Q: The target is a bacterial DUF2789 domain-containing protein, with the sequence MEMTGHHTLNDLFAQLGLASEDAEIHEFLISHYLQRHEKLSAAPFWTEGQRQFLENAIEEDSDWCVAVDELDSLLRH

The starting nanobody, numbered sequentially like the target, is QVQLVESGGGLVQAGGSLRLSCAASGSISNIYIMGWYRQAPGKQRELVAAIYPNDYILYADSVKGRFTLSRDNAKNTVYLQMNSLKPEDTAVYYCNVISGGNYWGQGTQVTVSS

Predicted structure:
Amino acid sequence: MEMTGHHTLNDLFAQLGLASEDAEIHEFLISHYLQRHEKLSAAPFWTEGQRQFLENAIEEDSDWCVAVDELDSLLRH
Amino acid sequence: QVQLVESGGGLVQAGGSLRLSCAASGSISNIYIMGWYRQAPGKQRELVAAIYPNDYILYADSVKGRFTLSRDNAKNTVYLQMNSLKPEDTAVYYCNVISGGNYWGQGTQVTVSS
Repeated sequence: MEMTGHHTLNDLFAQLGLASEDAEIHEFLISHYLQRHEKLSAAPFWTEGQRQFLENAIEEDSDWCVAVDELDSLLRH
Repeated sequence: QVQLVESGGGLVQAGGSLRLSCAASGSISNIYIMGWYRQAPGKQRELVAAIYPNDYILYADSVKGRFTLSRDNAKNTVYLQMNSLKPEDTAVYYCNVISGGNYWGQGTQVTVSS
């Protein structure tokens, strides 16, 4: 259950310019993978704008923190 | 190899409910994702619902609020509770498990009559 007052994973995908319905998020999650030591923002599949957004969201401990942590966890399969 | 056994399909009137089950067996120590897809005649197979290791669940927009996916970890079984069924839900429902490989059940027919 996502915390009240924070953006959802769907909101994050929309903010990153990605198709953001659950089925499309599912397809993204099964198609991409973070290695154990790899930072989320350093993955090679982000555009520069996506990378900068993720870095800033992490640094600023923003309302995005829950969604970013969820994305990180889900990509480490 | 992972083996999947689906059950619970059938014929139901619109507004009714069904509960699908999918039990996974075999080399199951590495199950990552369990879920359901469906395919109606002449249409592409589409996601219905998927559950991830941290109990994160994704649903197709067309089923949100009506379908509930749950998992019994002790039995390596997922359940799809389908409420408020519509004729548009008529399809073969396939269990899907991702566990080092991508595994599919044989499918179970769900038919919703008006």

A: Every structure and outcome here is computed, not measured.

Q: The first step is Y56S, in the binder's CDR2, where the tyrosine rests against target L9, E70 and L74. What happens?

A: Predicted affinity falls sharply, and no reliable pose emerges. Serine is probably too small to cover the two leucines.

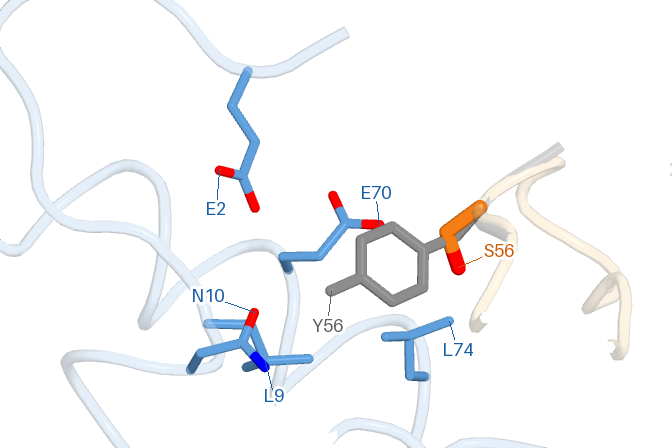
Y56S is overlaid on the earlier pose near target L9, E70 and L74, with the old side chain gray, the new orange and the target blue. Dashes in these pictures mark polar contacts in a single prediction; only those that persist from model to model count as bonds in the text.

Q: What about L58I? This CDR2 leucine meets target D22, I25 and H26.

A: It is predicted to weaken binding. Isoleucine misses target I25, and other contacts go, including binder Y59's backbone hydrogen bond to target D22. Branching nearer the backbone may fit poorly.

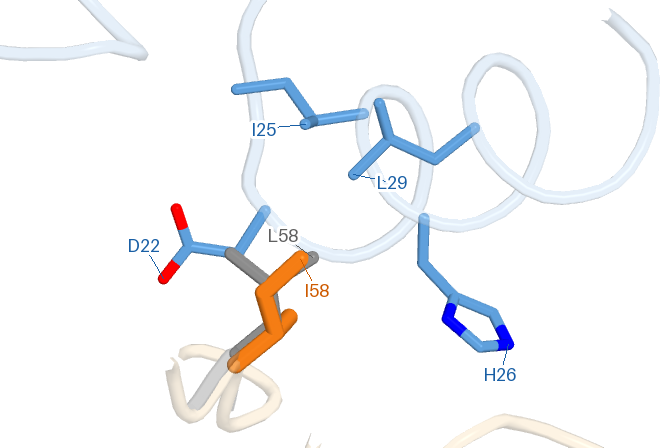
L58I is shown with target D22, I25 and H26.

Q: And N54I, at a CDR2 residue that only grazes target S73 and L74?

A: Predicted affinity holds level. Isoleucine leans on target L74, apparently too peripherally to matter.

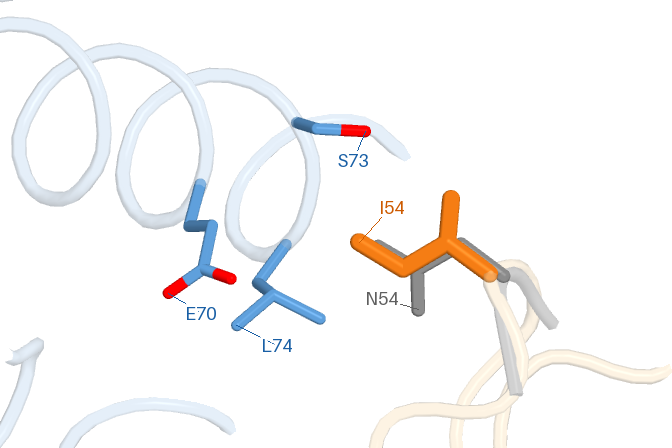
N54I is shown with target S73 and L74.

Q: Next is Y56W+Y59M. Binder Y56 covers target L9, E70 and L74, while Y59's backbone bonds to target D22.

A: The pair is computed to be highly unfavorable. Tryptophan sits against target D22 and I25 instead, and methionine makes no lasting contact. Both original interactions vanish, so either edit could be responsible.

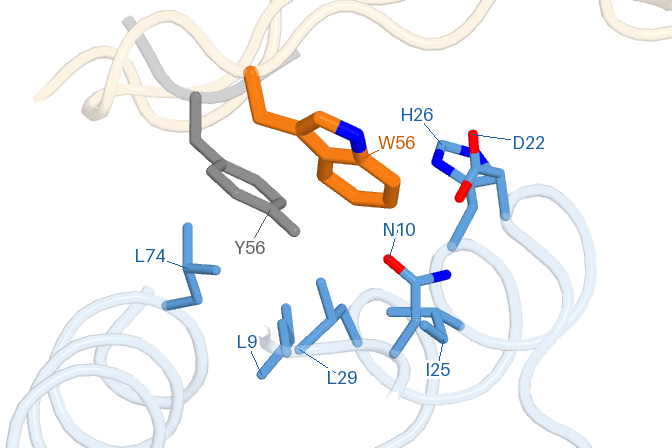
Y56W is shown with target L9, D22, I25 and L74.

Q: How does I33P fare, in CDR1, where isoleucine touches target H26?

A: It is predicted to boost binding and joins the working design. Proline keeps that contact, and binder Y32 now nestles against target L74. A stiffer loop may help position it.

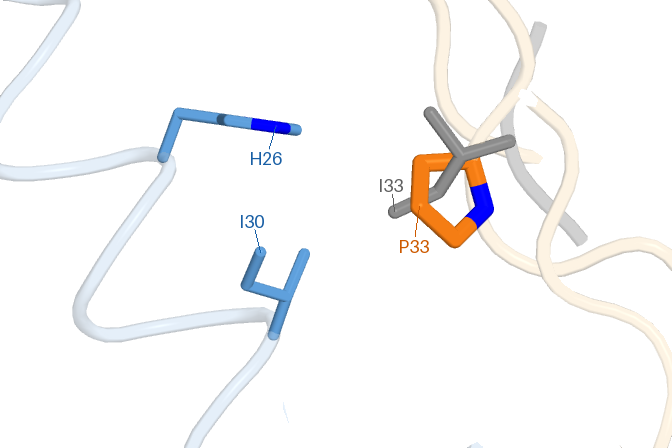
I33P is shown with target H26 and I30.

Q: Now Y32F+L58K. Binder Y32 touches target L74 and H77 and hydrogen-bonds to L74's backbone; binder L58 meets target D22, I25 and H26.

A: Predicted affinity drops steeply, with no dependable pose. Phenylalanine lacks the hydroxyl, and lysine brings charge to a partly hydrophobic site, but their effects cannot be separated.

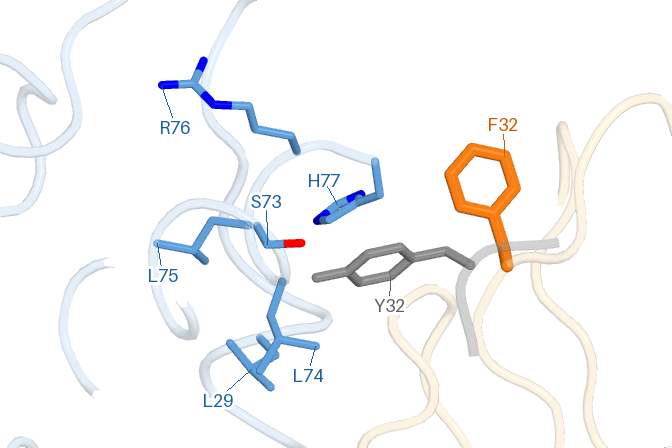
Y32F is overlaid on the earlier pose near target L74 and H77.

Q: What of Y52F+Y56H? In CDR2, Y52 hydrogen-bonds to target H26 and touches L29 and L74, while Y56 covers target L9, E70 and L74.

A: Together they are predicted to diminish binding greatly, leaving the pose uncertain. Losing Y52's hydroxyl or shrinking the ring at 56 could each explain it.

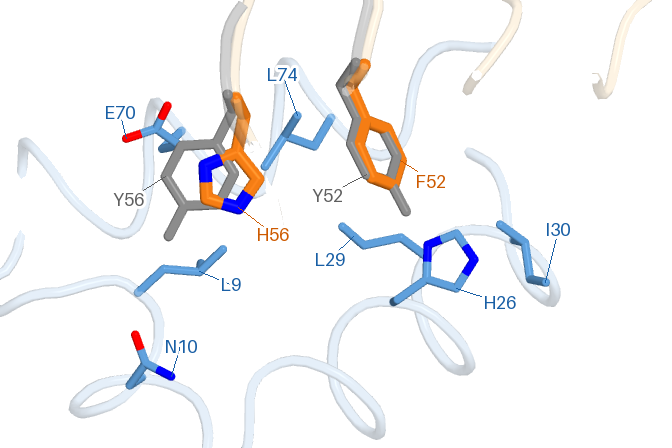
Y52F+Y56H is overlaid on the earlier pose near target L9, H26 and L74.

Q: And Y59P, where the binder's backbone bonds to target D22?

A: This is computed to be very unfavorable, and the complex cannot be placed reliably. Proline has no amide hydrogen to donate and may also distort the strand.

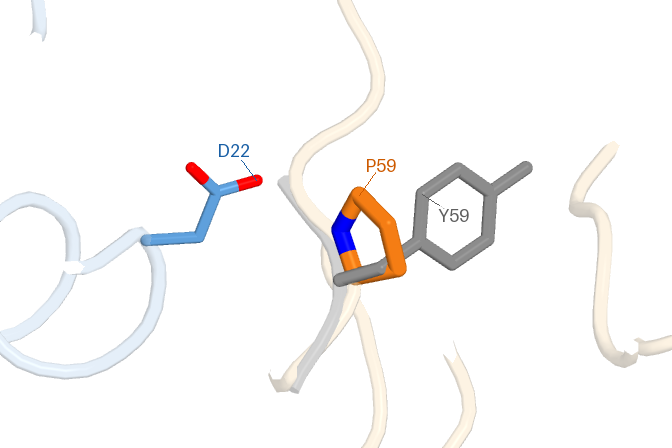
Y59P is overlaid on the earlier pose near target D22.

Q: What does L58F do to the leucine's site against target D22, I25 and H26?

A: It is predicted to weaken binding severely, with no trustworthy pose. The ring may be too bulky among its present neighbors.

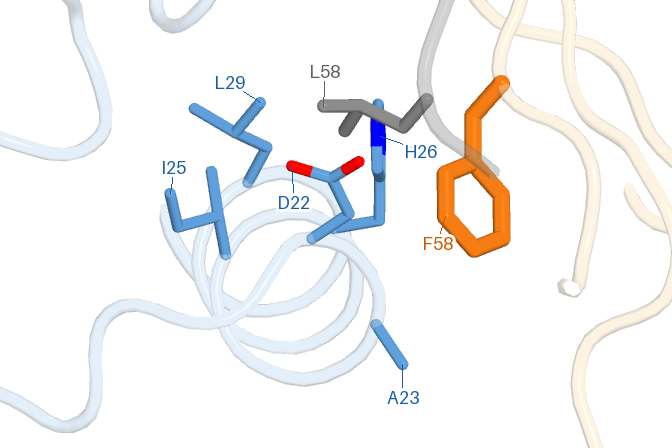
L58F is shown with target D22, I25 and H26.

Q: Then comes N54Y+I98V. Binder N54 skims target E70, S73 and L74, and I98, in CDR3, touches target I30.

A: Predicted affinity is essentially unchanged. Tyrosine only brushes target S73, and valine still reaches I30. Binder Y52 gains contact with target H26, while binder Y32 leaves the interface, suggesting it is dispensable.

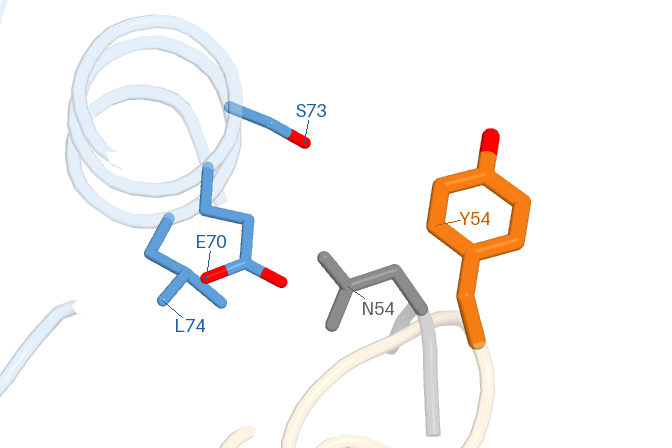
N54Y is shown with target E70, S73 and L74.

Q: How about Y56R+L58F? Binder Y56 covers target L9, E70 and L74; binder L58 meets target D22, I25 and H26.

A: The pair is computed to be neutral, so the working design stays. Arginine touches target L9, hydrogen-bonds to N10 and forms a salt bridge with E70. Phenylalanine keeps the leucine's partners and adds target L9 and L29. Since L58F alone fares so badly, arginine seems to compensate, perhaps by leaving room for the ring.

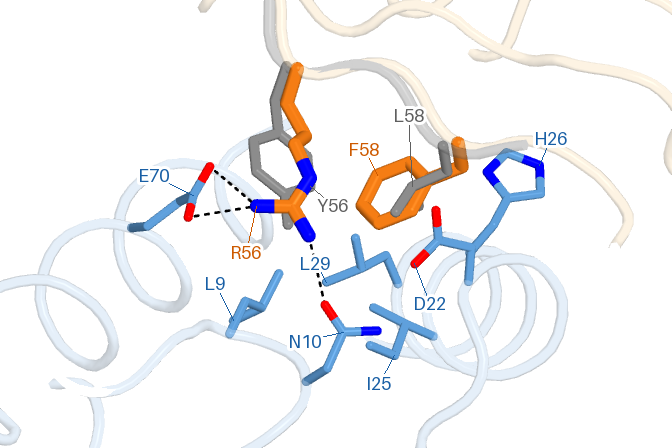
Y56R+L58F is shown with target L9, N10, L29 and E70.

Q: And L58Y+Y59K, replacing the leucine against target D22, I25 and H26 and the tyrosine whose backbone bonds to D22?

A: Predicted affinity plunges, and no convincing pose remains. A ring at 58 may again crowd binder Y56, though lysine's share is unknown.

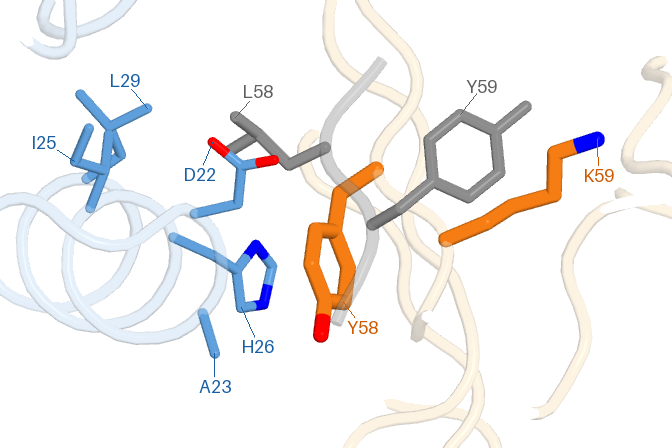
L58Y+Y59K is shown with target D22, I25 and H26.

Q: What about N54F, where asparagine skims target E70, S73 and L74?

A: Binding is predicted to stay about the same. The ring merely grazes target S73, and binder Y32 again loses its contacts. Bulk here seems to add little.

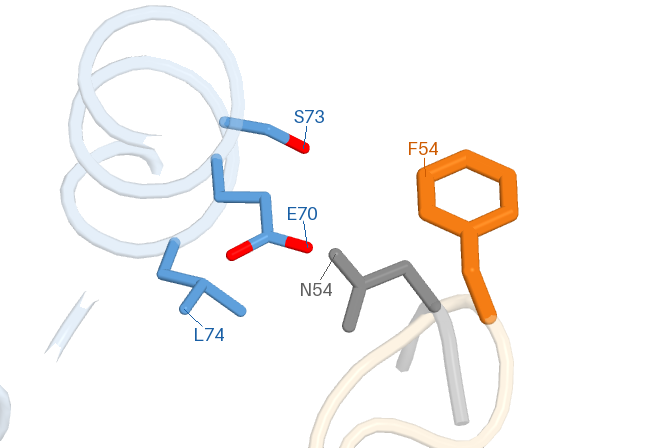
N54F is shown with target E70, S73 and L74.

Q: Next is Y52E+Y59V. Binder Y52 bonds to target H26 and touches L29 and L74; binder Y59's backbone bonds to target D22.

A: The edits are predicted to diminish binding markedly. Both hydrogen bonds survive, but the pose shifts, glutamate touches target L29 without L74, and binder Y32 disengages. Hydrogen bonds alone seem insufficient, though neither edit is isolated.

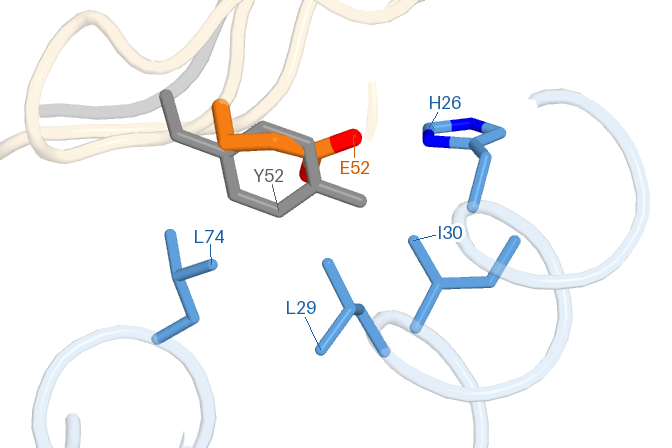
Y52E is shown with target H26, L29 and L74.

Q: What comes of I31K+D55G, in CDR1 and CDR2? Neither original residue touches the target consistently.

A: Predicted affinity rises, and both enter the working design. Neither new residue makes lasting contact, but binder N54 gains a hydrogen bond to target S73, binder P33 reaches target H77, and binder Y52 presses against target H26. Binder Y32 lets go. Glycine may relax the CDR2 turn, or the added net positive charge may suit this acidic target; neither edit can take sole credit.

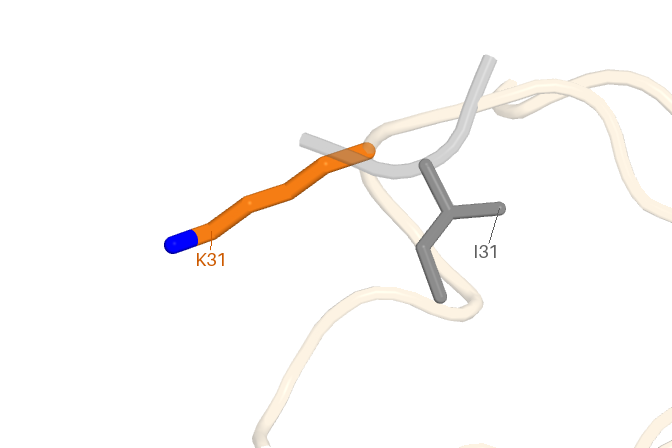
I31K is shown with no target residue close enough to draw.

Q: Now N54F+Y56L. Binder N54 currently hydrogen-bonds to target E70 and S73, and Y56 covers target L9, E70 and L74.

A: This is computed to be strongly unfavorable, with the pose unresolved. Losing Y56's ring is a plausible cause, but N54F, though harmless earlier, now removes hydrogen bonds.

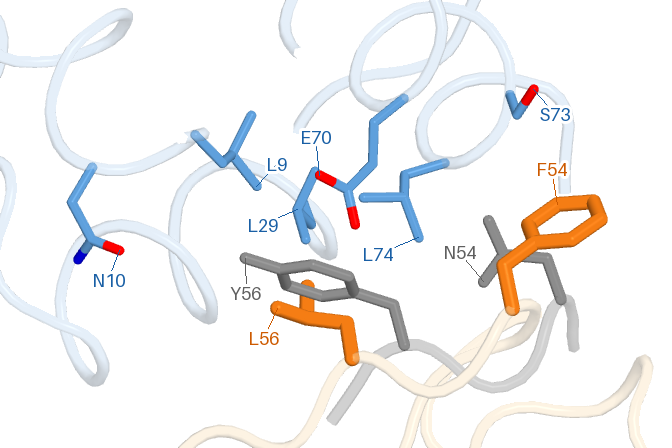
N54F+Y56L is overlaid on the earlier pose near target L9, E70, S73 and L74.

Q: And S99D, at a CDR3 serine with no regular target contact?

A: Predicted affinity hardly moves. Aspartate also stays clear of the target, probably too distant for its charge to matter.

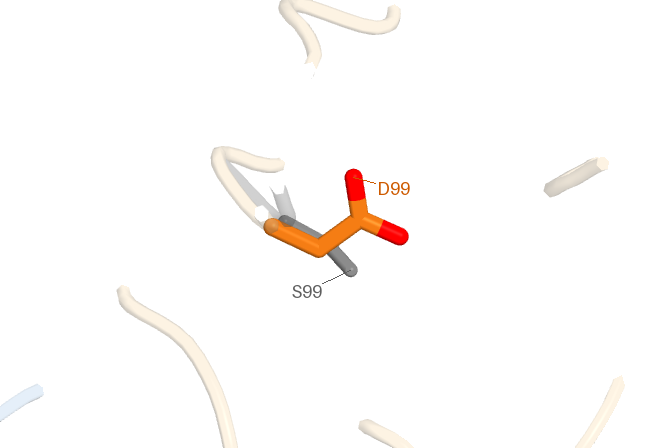
S99D is shown with no target residue close enough to draw.

Q: What about N30S, at a CDR1 residue also off the interface?

A: It is computed to be neutral. Serine finds no partner either, which likely explains why.

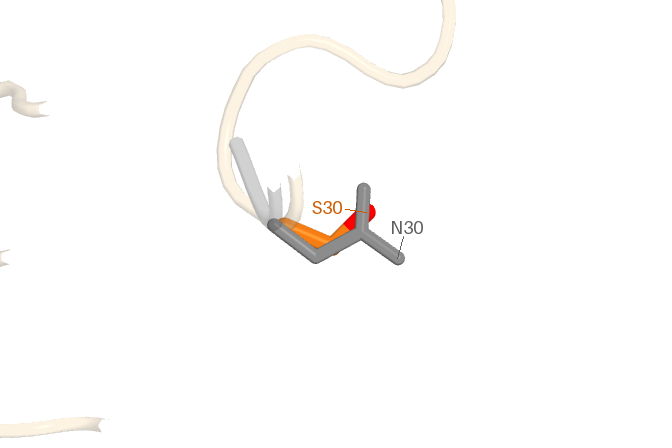
N30S is shown with no target residue close enough to draw.

Q: How does L58I fare in the present working design, where leucine still meets target D22, I25 and H26?

A: Again it is predicted to weaken binding. Target I25 slips out of reach, Y59's backbone bond goes, and binder A50 and Y52 no longer press against target H26. Binder D61 also nears target D22, a like charge. Leucine's shape seems to help seat its neighbors.

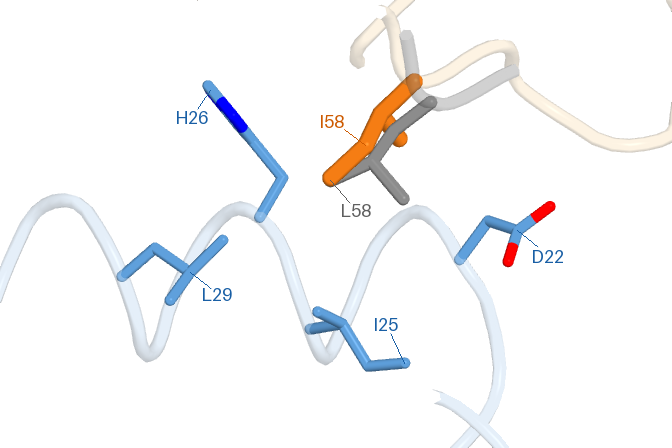
L58I is shown with target D22, I25 and H26.

Q: Which design is best overall?

A: The one carrying I31K+I33P+D55G, predicted to bind far more strongly than the start, with a confidently modelled interface: QVQLVESGGGLVQAGGSLRLSCAASGSISNKYPMGWYRQAPGKQRELVAAIYPNGYILYADSVKGRFTLSRDNAKNTVYLQMNSLKPEDTAVYYCNVISGGNYWGQGTQVTVSS

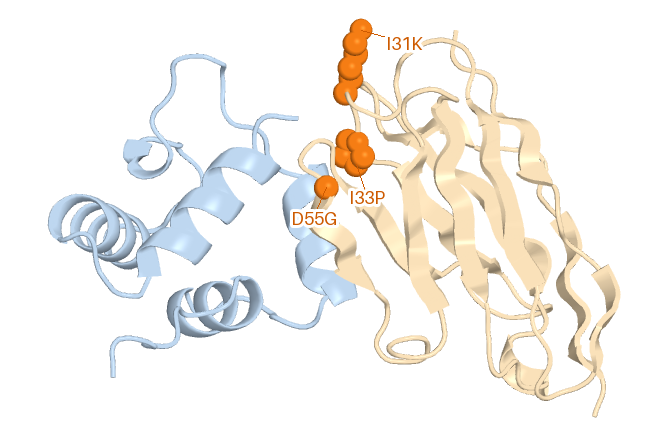
The final complex shows the target in pale blue, the binder in pale orange and the changed side chains as orange spheres.

Q: What does this target want from a binder?

A: The predictions favor surrounding target H26, with hydrogen bonds from binder Y37 and Y52 and close contact from L47, A50 and L58. They favor tyrosines at 52 and 56 over the target's leucines, and leucine at 58 to reach target I25. Arginine at 56 with phenylalanine at 58 is a comparable alternative.

Target D22 is held by binder Y59's backbone and a salt bridge from K64. At the edges, binder N54 bonds to target E70 and S73, and isoleucine or valine at 98 covers target I30. The predicted gains come from the loops, through proline at 33 and lysine at 31 paired with glycine at 55.

The predictions argue against serine at 56, proline at 59, isoleucine at 58, and a ring at 58 while Y56 remains.